# Shaping a minibinder against a DUF2283 protein

The surface our binder covers is built mostly from the strands of an archaeal DUF2283 domain-containing protein. It offers aromatic and aliphatic side chains bordered by acidic ones, an exposed strand edge, and a proline-bearing loop. The binder, 63 residues long, meets it with a helix and two strands.

Here is the target: MPNFNFSYDKENDDLFLFKPKASSKGSIELGNIILDFNTKKEFVGMQVMDASKFLCDLVKGSASEIRNILNNLTSCKIDTKVRGNLLIIQFLLIANKKEIAPIITMPHIIESSPALAYA

Here is the starting binder: MEFDDEVPPPKLTPRFQRRLKYLKKHLGRKLSSSSIRYRYARLETDDGEIVPARIYFFPDDDQ

In silico complex, binder last:
């Protein structure tokens, strides 16, 4: 799994994950998460808002336990897979002796154009 | 064809300001809030639920 850099803003519970030396060409914002992609449409970064609350719904642990892991991260690995029309995002977030491995499945996009605006 | 006439610019909330700072610092994008463009999209879950999303496009020299 590729290594990502990380930054956790504990005051705002914002988790920022980003590929080293990457550039975002665009983003998809969906609920608590924002995904960044480069010009080749490769995943290069992610922002998770209200991260401890969001992640505790995906893995075993209280929000406070998740916050402790996020505050003490030592490693972050993220891999993505496309299966049919779905983007599957697999994380490994490691804080010393603790780790969590959430999986996020991005829904299929069925309408993304402002075509209605010019029709 | 005028794609951008119907979509207002993003509100400059503290959360969005932190987003812009993150983009500049780590993802190579120097963006002003007034020049950011986005489209609405709909995503369909496996259950058939429609979830709204925003799709942002970043021009290269949009300062």
């Amino acid at each position: 799994m590729p290594n990502f850099n990380f930054s956790y803003d504990k005051e705002n519970d914002d988790l920022f994950l980003f590929k080293p030396k990457a550039s975002s060409k665009g983003s998809i914002e969906l609920g608590n998460i924002i995904l960044d992609f480069n010009t080749k449409k490769e995943f290069v970064g992610m922002q998770v808002m209200d991260a401890s609350k969001f992640l505790c719904d995906l893995v075993k642990g209280s929000a406070s336990e998740i916050r402790n892991i996020l505050n003490n991260l030592t490693s972050c690995k993220i891999d993505t897979k496309v299966r049919g029309n779905l983007l599957i995002i697999q994380f490994l977030l490691i804080a010393n002796k603790k780790e969590i491995a959430p999986i996020i499945t991005m829904p299929h996009i069925i309408e993304s154009s402002p075509a209605l605006a010019y029709a | 064809m005028e794609f951008d006439d119907e979509v207002p610019p993003p509100k400059l909330t503290p959360r969005f300001q932190r987003r812009l700072k993150y983009l500049k610092k780590h993802l190579g994008r120097k963006l002003s809030s007034s020049s950011i463009r986005y489209r609405y999209a709909r995503l369909e879950t496996d259950d058939g639920e429609i979830v709204p999303a925003r799709i942002y496009f970043f021009p290269d020299d949009d300062q």

All structures and binding effects are computed predictions, and experiments might tell a different story. Each variant builds on the best design so far, which we call the working design. Residues belong to the binder unless labelled as the target's.

1. For Met1Val + His26Met, we'd expect weaker binding than the starting design's. Methionine rests on target Phe18 as histidine did, but neighbouring Leu27 loses its backbone hydrogen bond to target Ser24 and some packing, which may explain the drop. Position 1 makes no lasting contact in either form.

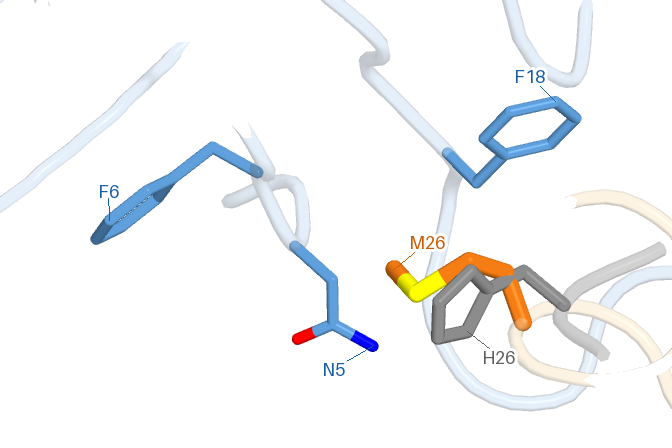
His26Met near target Phe18, with the old side chain gray, the new one orange and target residues blue. Each close-up shows one of several predicted models, with close polar atoms joined by dashes; only those that persist from model to model count as bonds in the text.

2. The predicted grip of Tyr22Ile + His26Leu + Gly28Phe loosens sharply, and the binder cannot be reliably placed. Tyr22 had packed against target Phe16 and Phe18 and hydrogen-bonded to the target backbone. Losing that ring could matter, as could crowding the loop at Gly28.

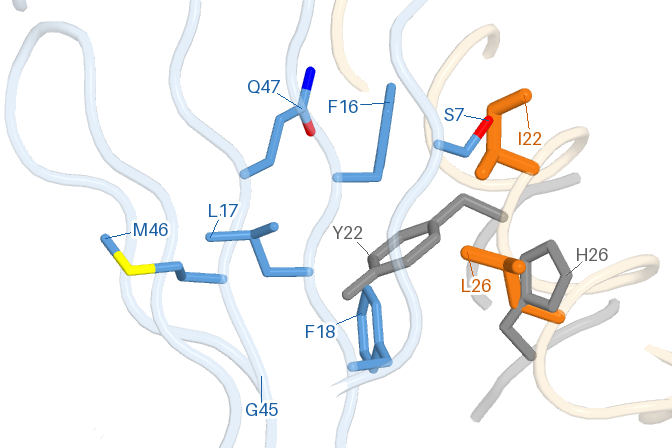
Tyr22Ile + His26Leu with target Phe16 and Phe18.

3. With Val7Pro + His26Met + Thr45Tyr, the binder is predicted to bind more avidly, and this becomes the working design. Met26 now spreads across target Phe16, Phe18, Ser24 and Asp36, while Tyr45 reaches beyond target Pro107 to target Leu86 and Met106. Pro7 has no stable partner. Broader nonpolar packing plausibly helps, although His26Met also appeared in the weaker first variant.

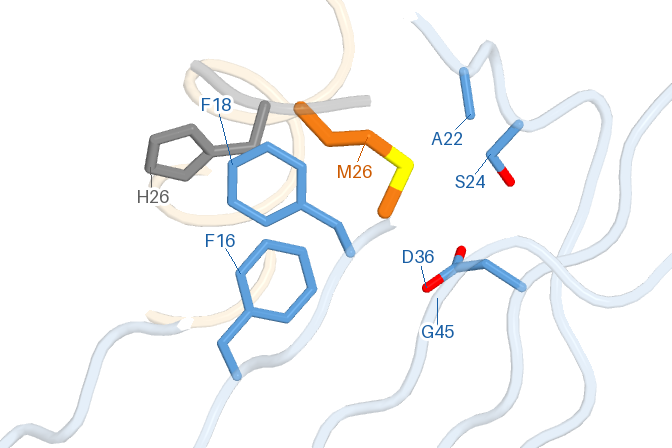
His26Met among target Phe16, Phe18, Ser24 and Asp36.

4. We annotate Arg37Glu + Tyr40Arg + Tyr45Thr as strongly affinity-reducing in the prediction. Threonine retreats to target Pro107 alone, and positions 37 and 40 had little or no contact to lose. That suggests the Tyr45 ring is useful, though the altered charges may contribute.

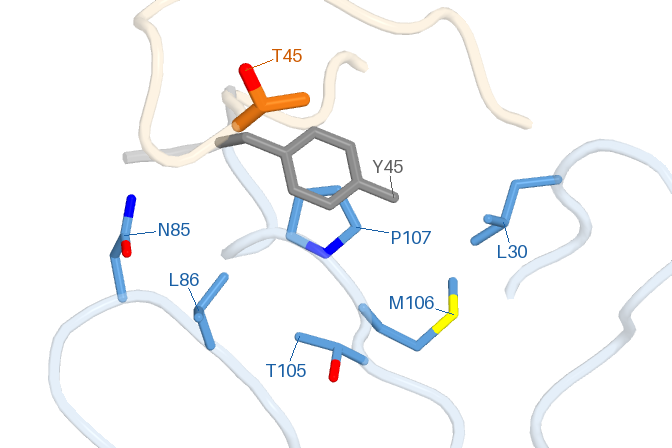
Tyr45Thr beside target Leu86, Met106 and Pro107.

5. For Arg19Thr + Leu43Trp + Ala53Lys, we'd expect far weaker binding, with no dependable arrangement of the complex. Threonine cannot reproduce Arg19's salt bridge to target Asp36, and the two larger side chains may crowd target Leu30.

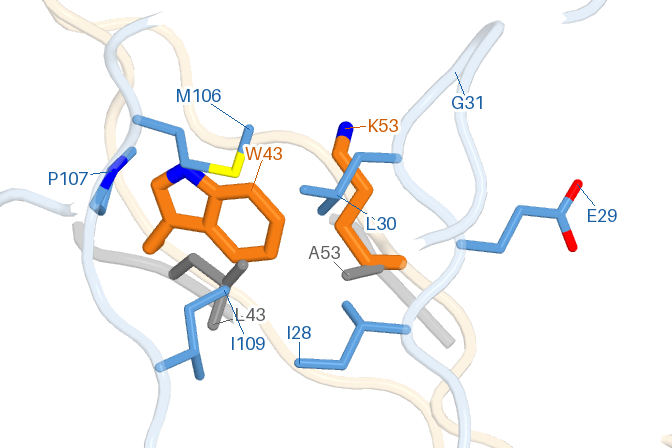
Leu43Trp + Ala53Lys around target Leu30 and Pro107.

6. The modelled grip of Glu44Arg + Ile55Glu loosens greatly, leaving the binder's placement uncertain. Ile55 had grazed target Ile28 and Ile110, an oily setting that may suit a carboxylate poorly. Glu44 had a backbone hydrogen bond to target Asn85, so its charge reversal is harder to interpret.

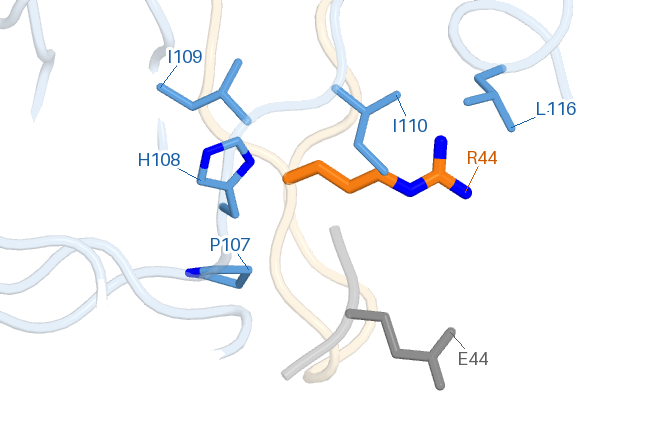
Glu44Arg laid onto the earlier design's pose, near target His108 and Ile110.

7. With Asp5Tyr + Arg19Phe + Tyr22Trp, the binder may well bind less avidly, the prediction says. Phe19 still lies against target Ile34 but gives up arginine's salt bridge and hydrogen bonds. Trp22 loses the hydrogen bond to target Asp14, and Tyr5 only brushes the target. Aromatic bulk seems a poor exchange for these polar links.

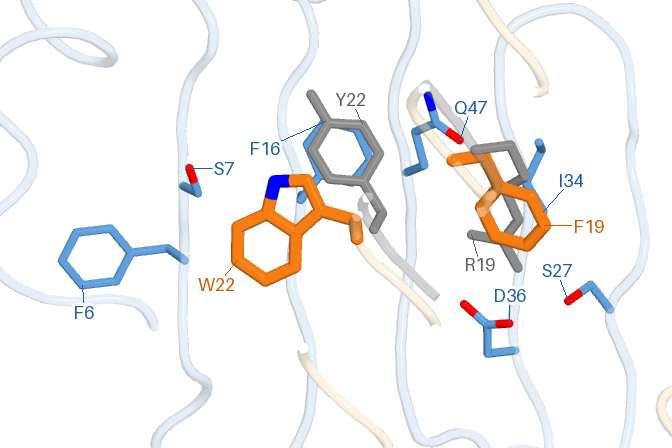
Arg19Phe + Tyr22Trp with target Phe16, Ile34 and Asp36.

8. Met26Glu + Tyr40Arg + Phe58Tyr is computed to be roughly affinity-neutral. Of methionine's partners, Glu26 keeps only target Phe18, while Tyr58 adds hydrogen bonds to target Ser27 and Lys25. Arg40 finds no lasting partner. The gains and losses may cancel.

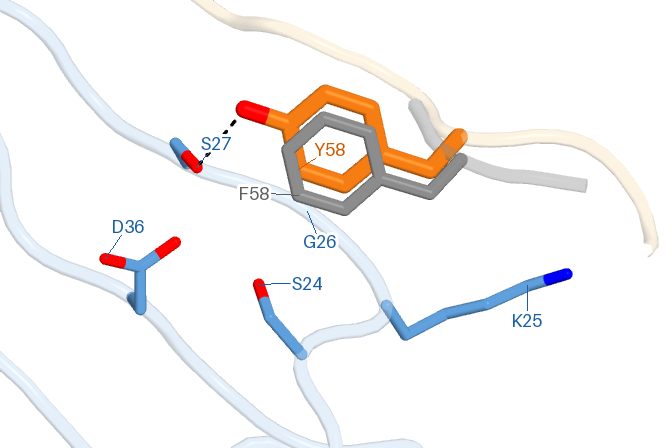
Phe58Tyr alongside target Ser24 through Ser27.

9. For Phe3Leu + Tyr22Asp + Leu27Thr, we'd expect binding on par with the working design's. Asp22 still touches target Phe16 and hydrogen-bonds to target Gln47. Thr27 lets go of target Ser24, Met26 gains backbone hydrogen bonds, and position 3 stays unengaged. The ring at 22 appears dispensable in this company.

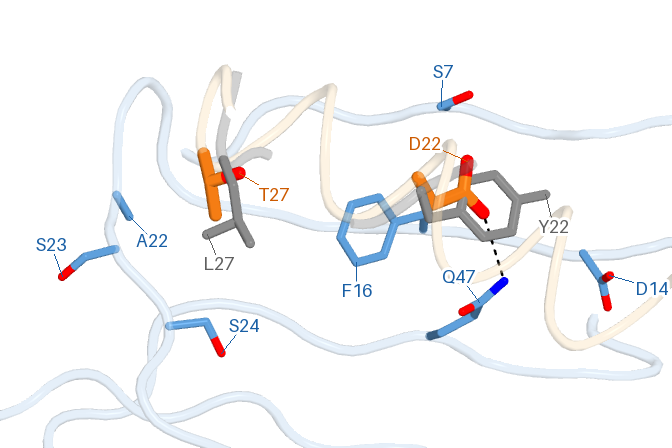
Tyr22Asp + Leu27Thr with target Phe16, Ser23 and Gln47.

10. The predicted grip of Arg19Ser + Tyr45Met + Ala53Lys loosens markedly. Ser19 keeps a hydrogen bond to target Gln47 but cannot bridge to target Asp36, and Met45 touches only target Pro107. Lys53 packs against target Ile28 and Leu30, apparently without making up the difference.

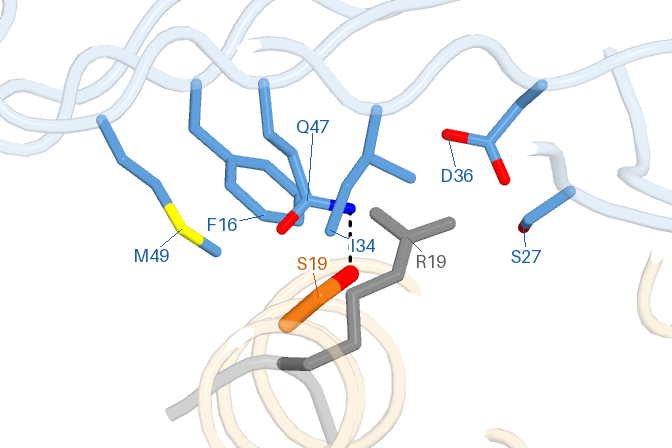
Arg19Ser near target Ile34, Asp36 and Gln47.

11. With Tyr22Phe + Tyr40Arg, we expect the binder to bind less avidly. Phe22 lies against target Phe16 and Phe18 but has no hydroxyl for target Asp14. The binder shifts, and Lys25 loses its contacts with target Ser7 and Phe18. Since Tyr40Arg also occurred in a neutral variant, suspicion leans toward position 22.

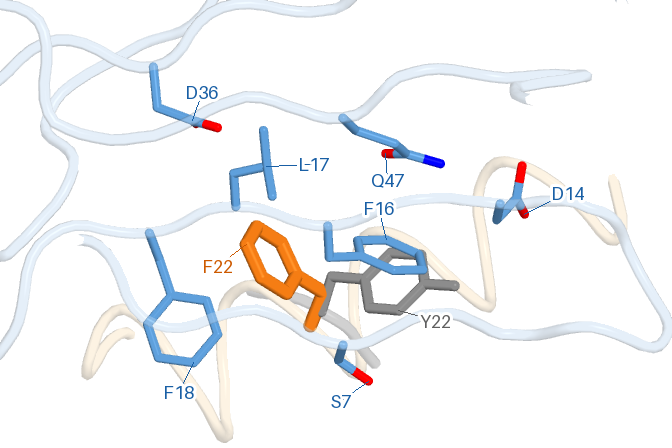
Tyr22Phe among target Asp14, Phe16 and Phe18.

12. The computed verdict on Arg19Glu + Tyr22Phe + Val51Phe is strongly affinity-reducing, and no trustworthy pose emerges. Glu19 would put negative charge where arginine paired with target Asp36, so repulsion is plausible. Enlarging Val51 against target Leu30 may add strain.

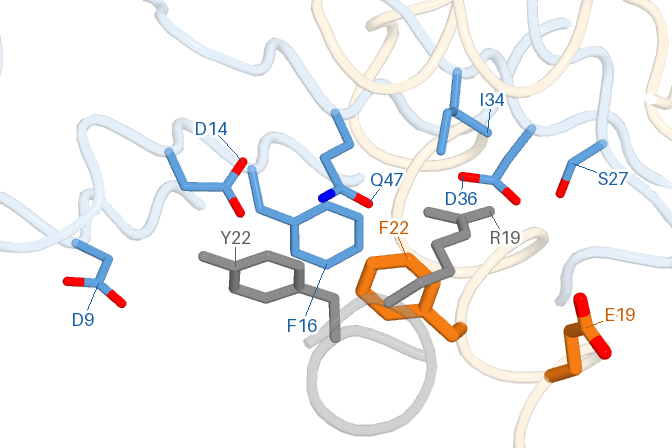
Arg19Glu + Tyr22Phe laid onto the earlier design's pose, near target Phe16 and Asp36.

13. For Tyr22Ala + Phe58Tyr, we'd expect stronger binding, and both substitutions enter the working design. Ala22 touches only target Phe16, while Arg18 gains contacts with target Gln47 and Met49. Perhaps the smaller side chain lets the helix settle differently. Tyr58 keeps its ring packing and again hydrogen-bonds to target Ser27. We cannot separate the two contributions.

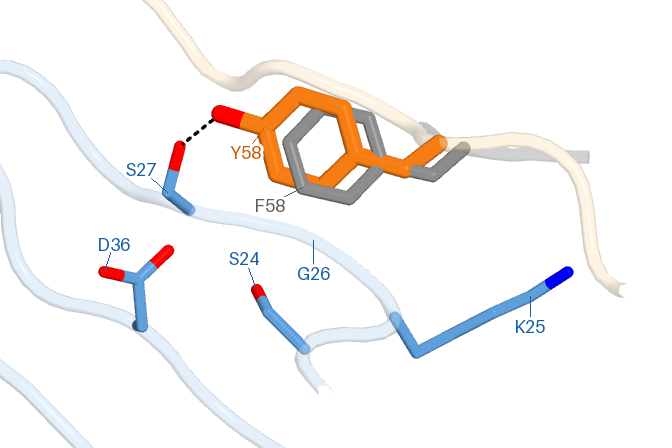
Phe58Tyr with target Lys25, Gly26 and Ser27.

14. The modelled grip of Met1Val + Glu44Pro + Phe57Tyr loosens. In the working design, Glu44 pairs its backbone with target His108 and leans on target Ile110. Proline, which lacks a backbone amide hydrogen, loses both contacts. This is the likeliest cause, as positions 1 and 57 scarcely engage the target.

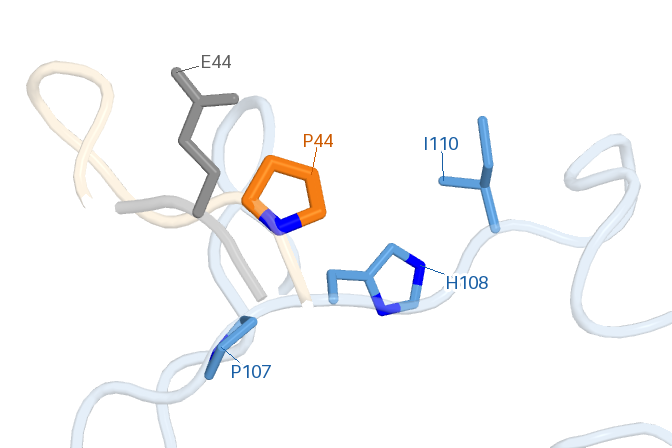
Glu44Pro beside target Pro107, His108 and Ile110.

15. With Leu43Phe + Glu44Asp + Tyr58Ala, the binder is predicted to bind far less avidly and has no convincing placement. Leu43 and Glu44 had held the target's Pro107 loop, and Tyr58 had covered target Ser24 through Ser27. Disturbing both strands together may be too much.

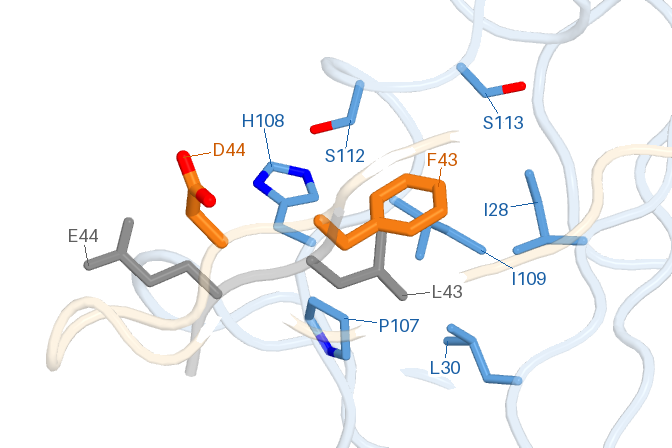
Leu43Phe + Glu44Asp near target Pro107, His108 and Ile109.

16. Leu27Lys + Arg54His + Ile55Met is predicted to be strongly affinity-reducing. Yet Lys27 gains hydrogen bonds to target Ser23 and Ser24, His54 keeps the backbone pairing with target Glu29, and Met55 rests on target Ile28 and Ile109. The contacts do not explain this result.

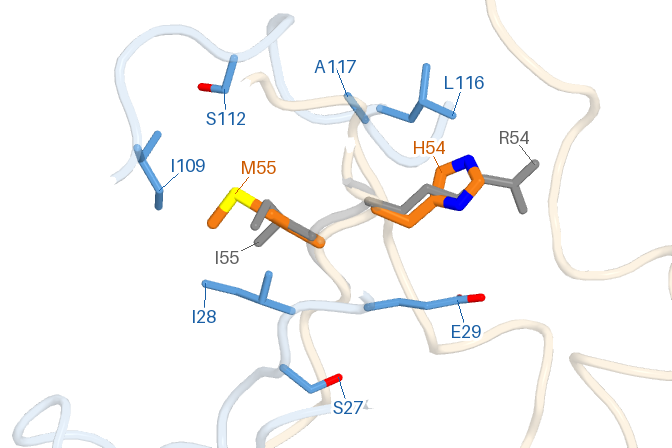
Arg54His + Ile55Met with target Ile28, Glu29 and Ile109.

17. For Lys21Asp + Ser33Ala + Tyr38Trp, we'd expect stronger binding, and all three are kept. Position 21 loses its salt bridge to target Asp9, and none of the new residues holds a steady contact. Lys25 regains target Phe18, but the interface offers no clear explanation.

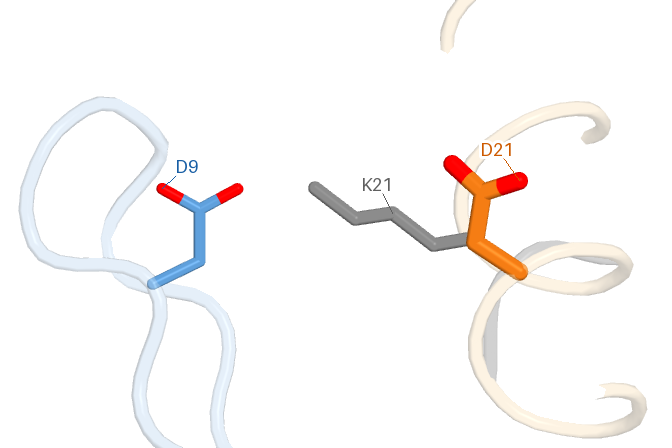
Lys21Asp and target Asp9.

That last variant is the best overall, with a confidently modelled interface and predicted binding far stronger than at the start. It carries Val7Pro + Lys21Asp + Tyr22Ala + His26Met + Ser33Ala + Tyr38Trp + Thr45Tyr + Phe58Tyr.

Here is its sequence: MEFDDEPPPPKLTPRFQRRLDALKKMLGRKLSASSIRWRYARLEYDDGEIVPARIYFYPDDDQ

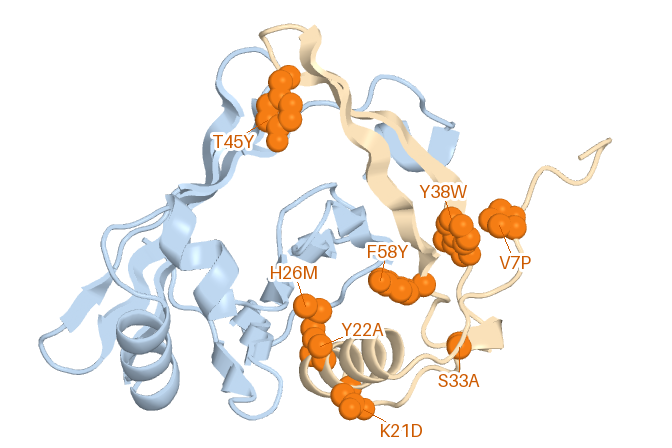
The final complex, with the target pale blue, the binder pale orange and side chains that differ from the start as orange spheres.

So what does this target want? Substitutions always came in groups, so each preference is an inference. On the helix, the predictions favor arginines at 15, 18 and 19, facing target Glu29, Asp14 and Asp36 respectively. Every variant replacing Arg19 fares worse. Over target Phe16 and Phe18, they favor a flexible, nonpolar methionine at 26, with alanine sufficient at 22.

Along the strands, they favor backbone pairing from 42 and 44 to the target's loop, and from 54, 56 and 58 to its strand edge. Leucine at 43 and tyrosine at 45 cover target Pro107, while tyrosine at 58 supplies both packing and a hydrogen bond. The predictions argue against proline at 44 and, more tentatively, against extra bulk at 43, 51 and 53 near target Leu30, a charge at 55, or removing the ring at 58.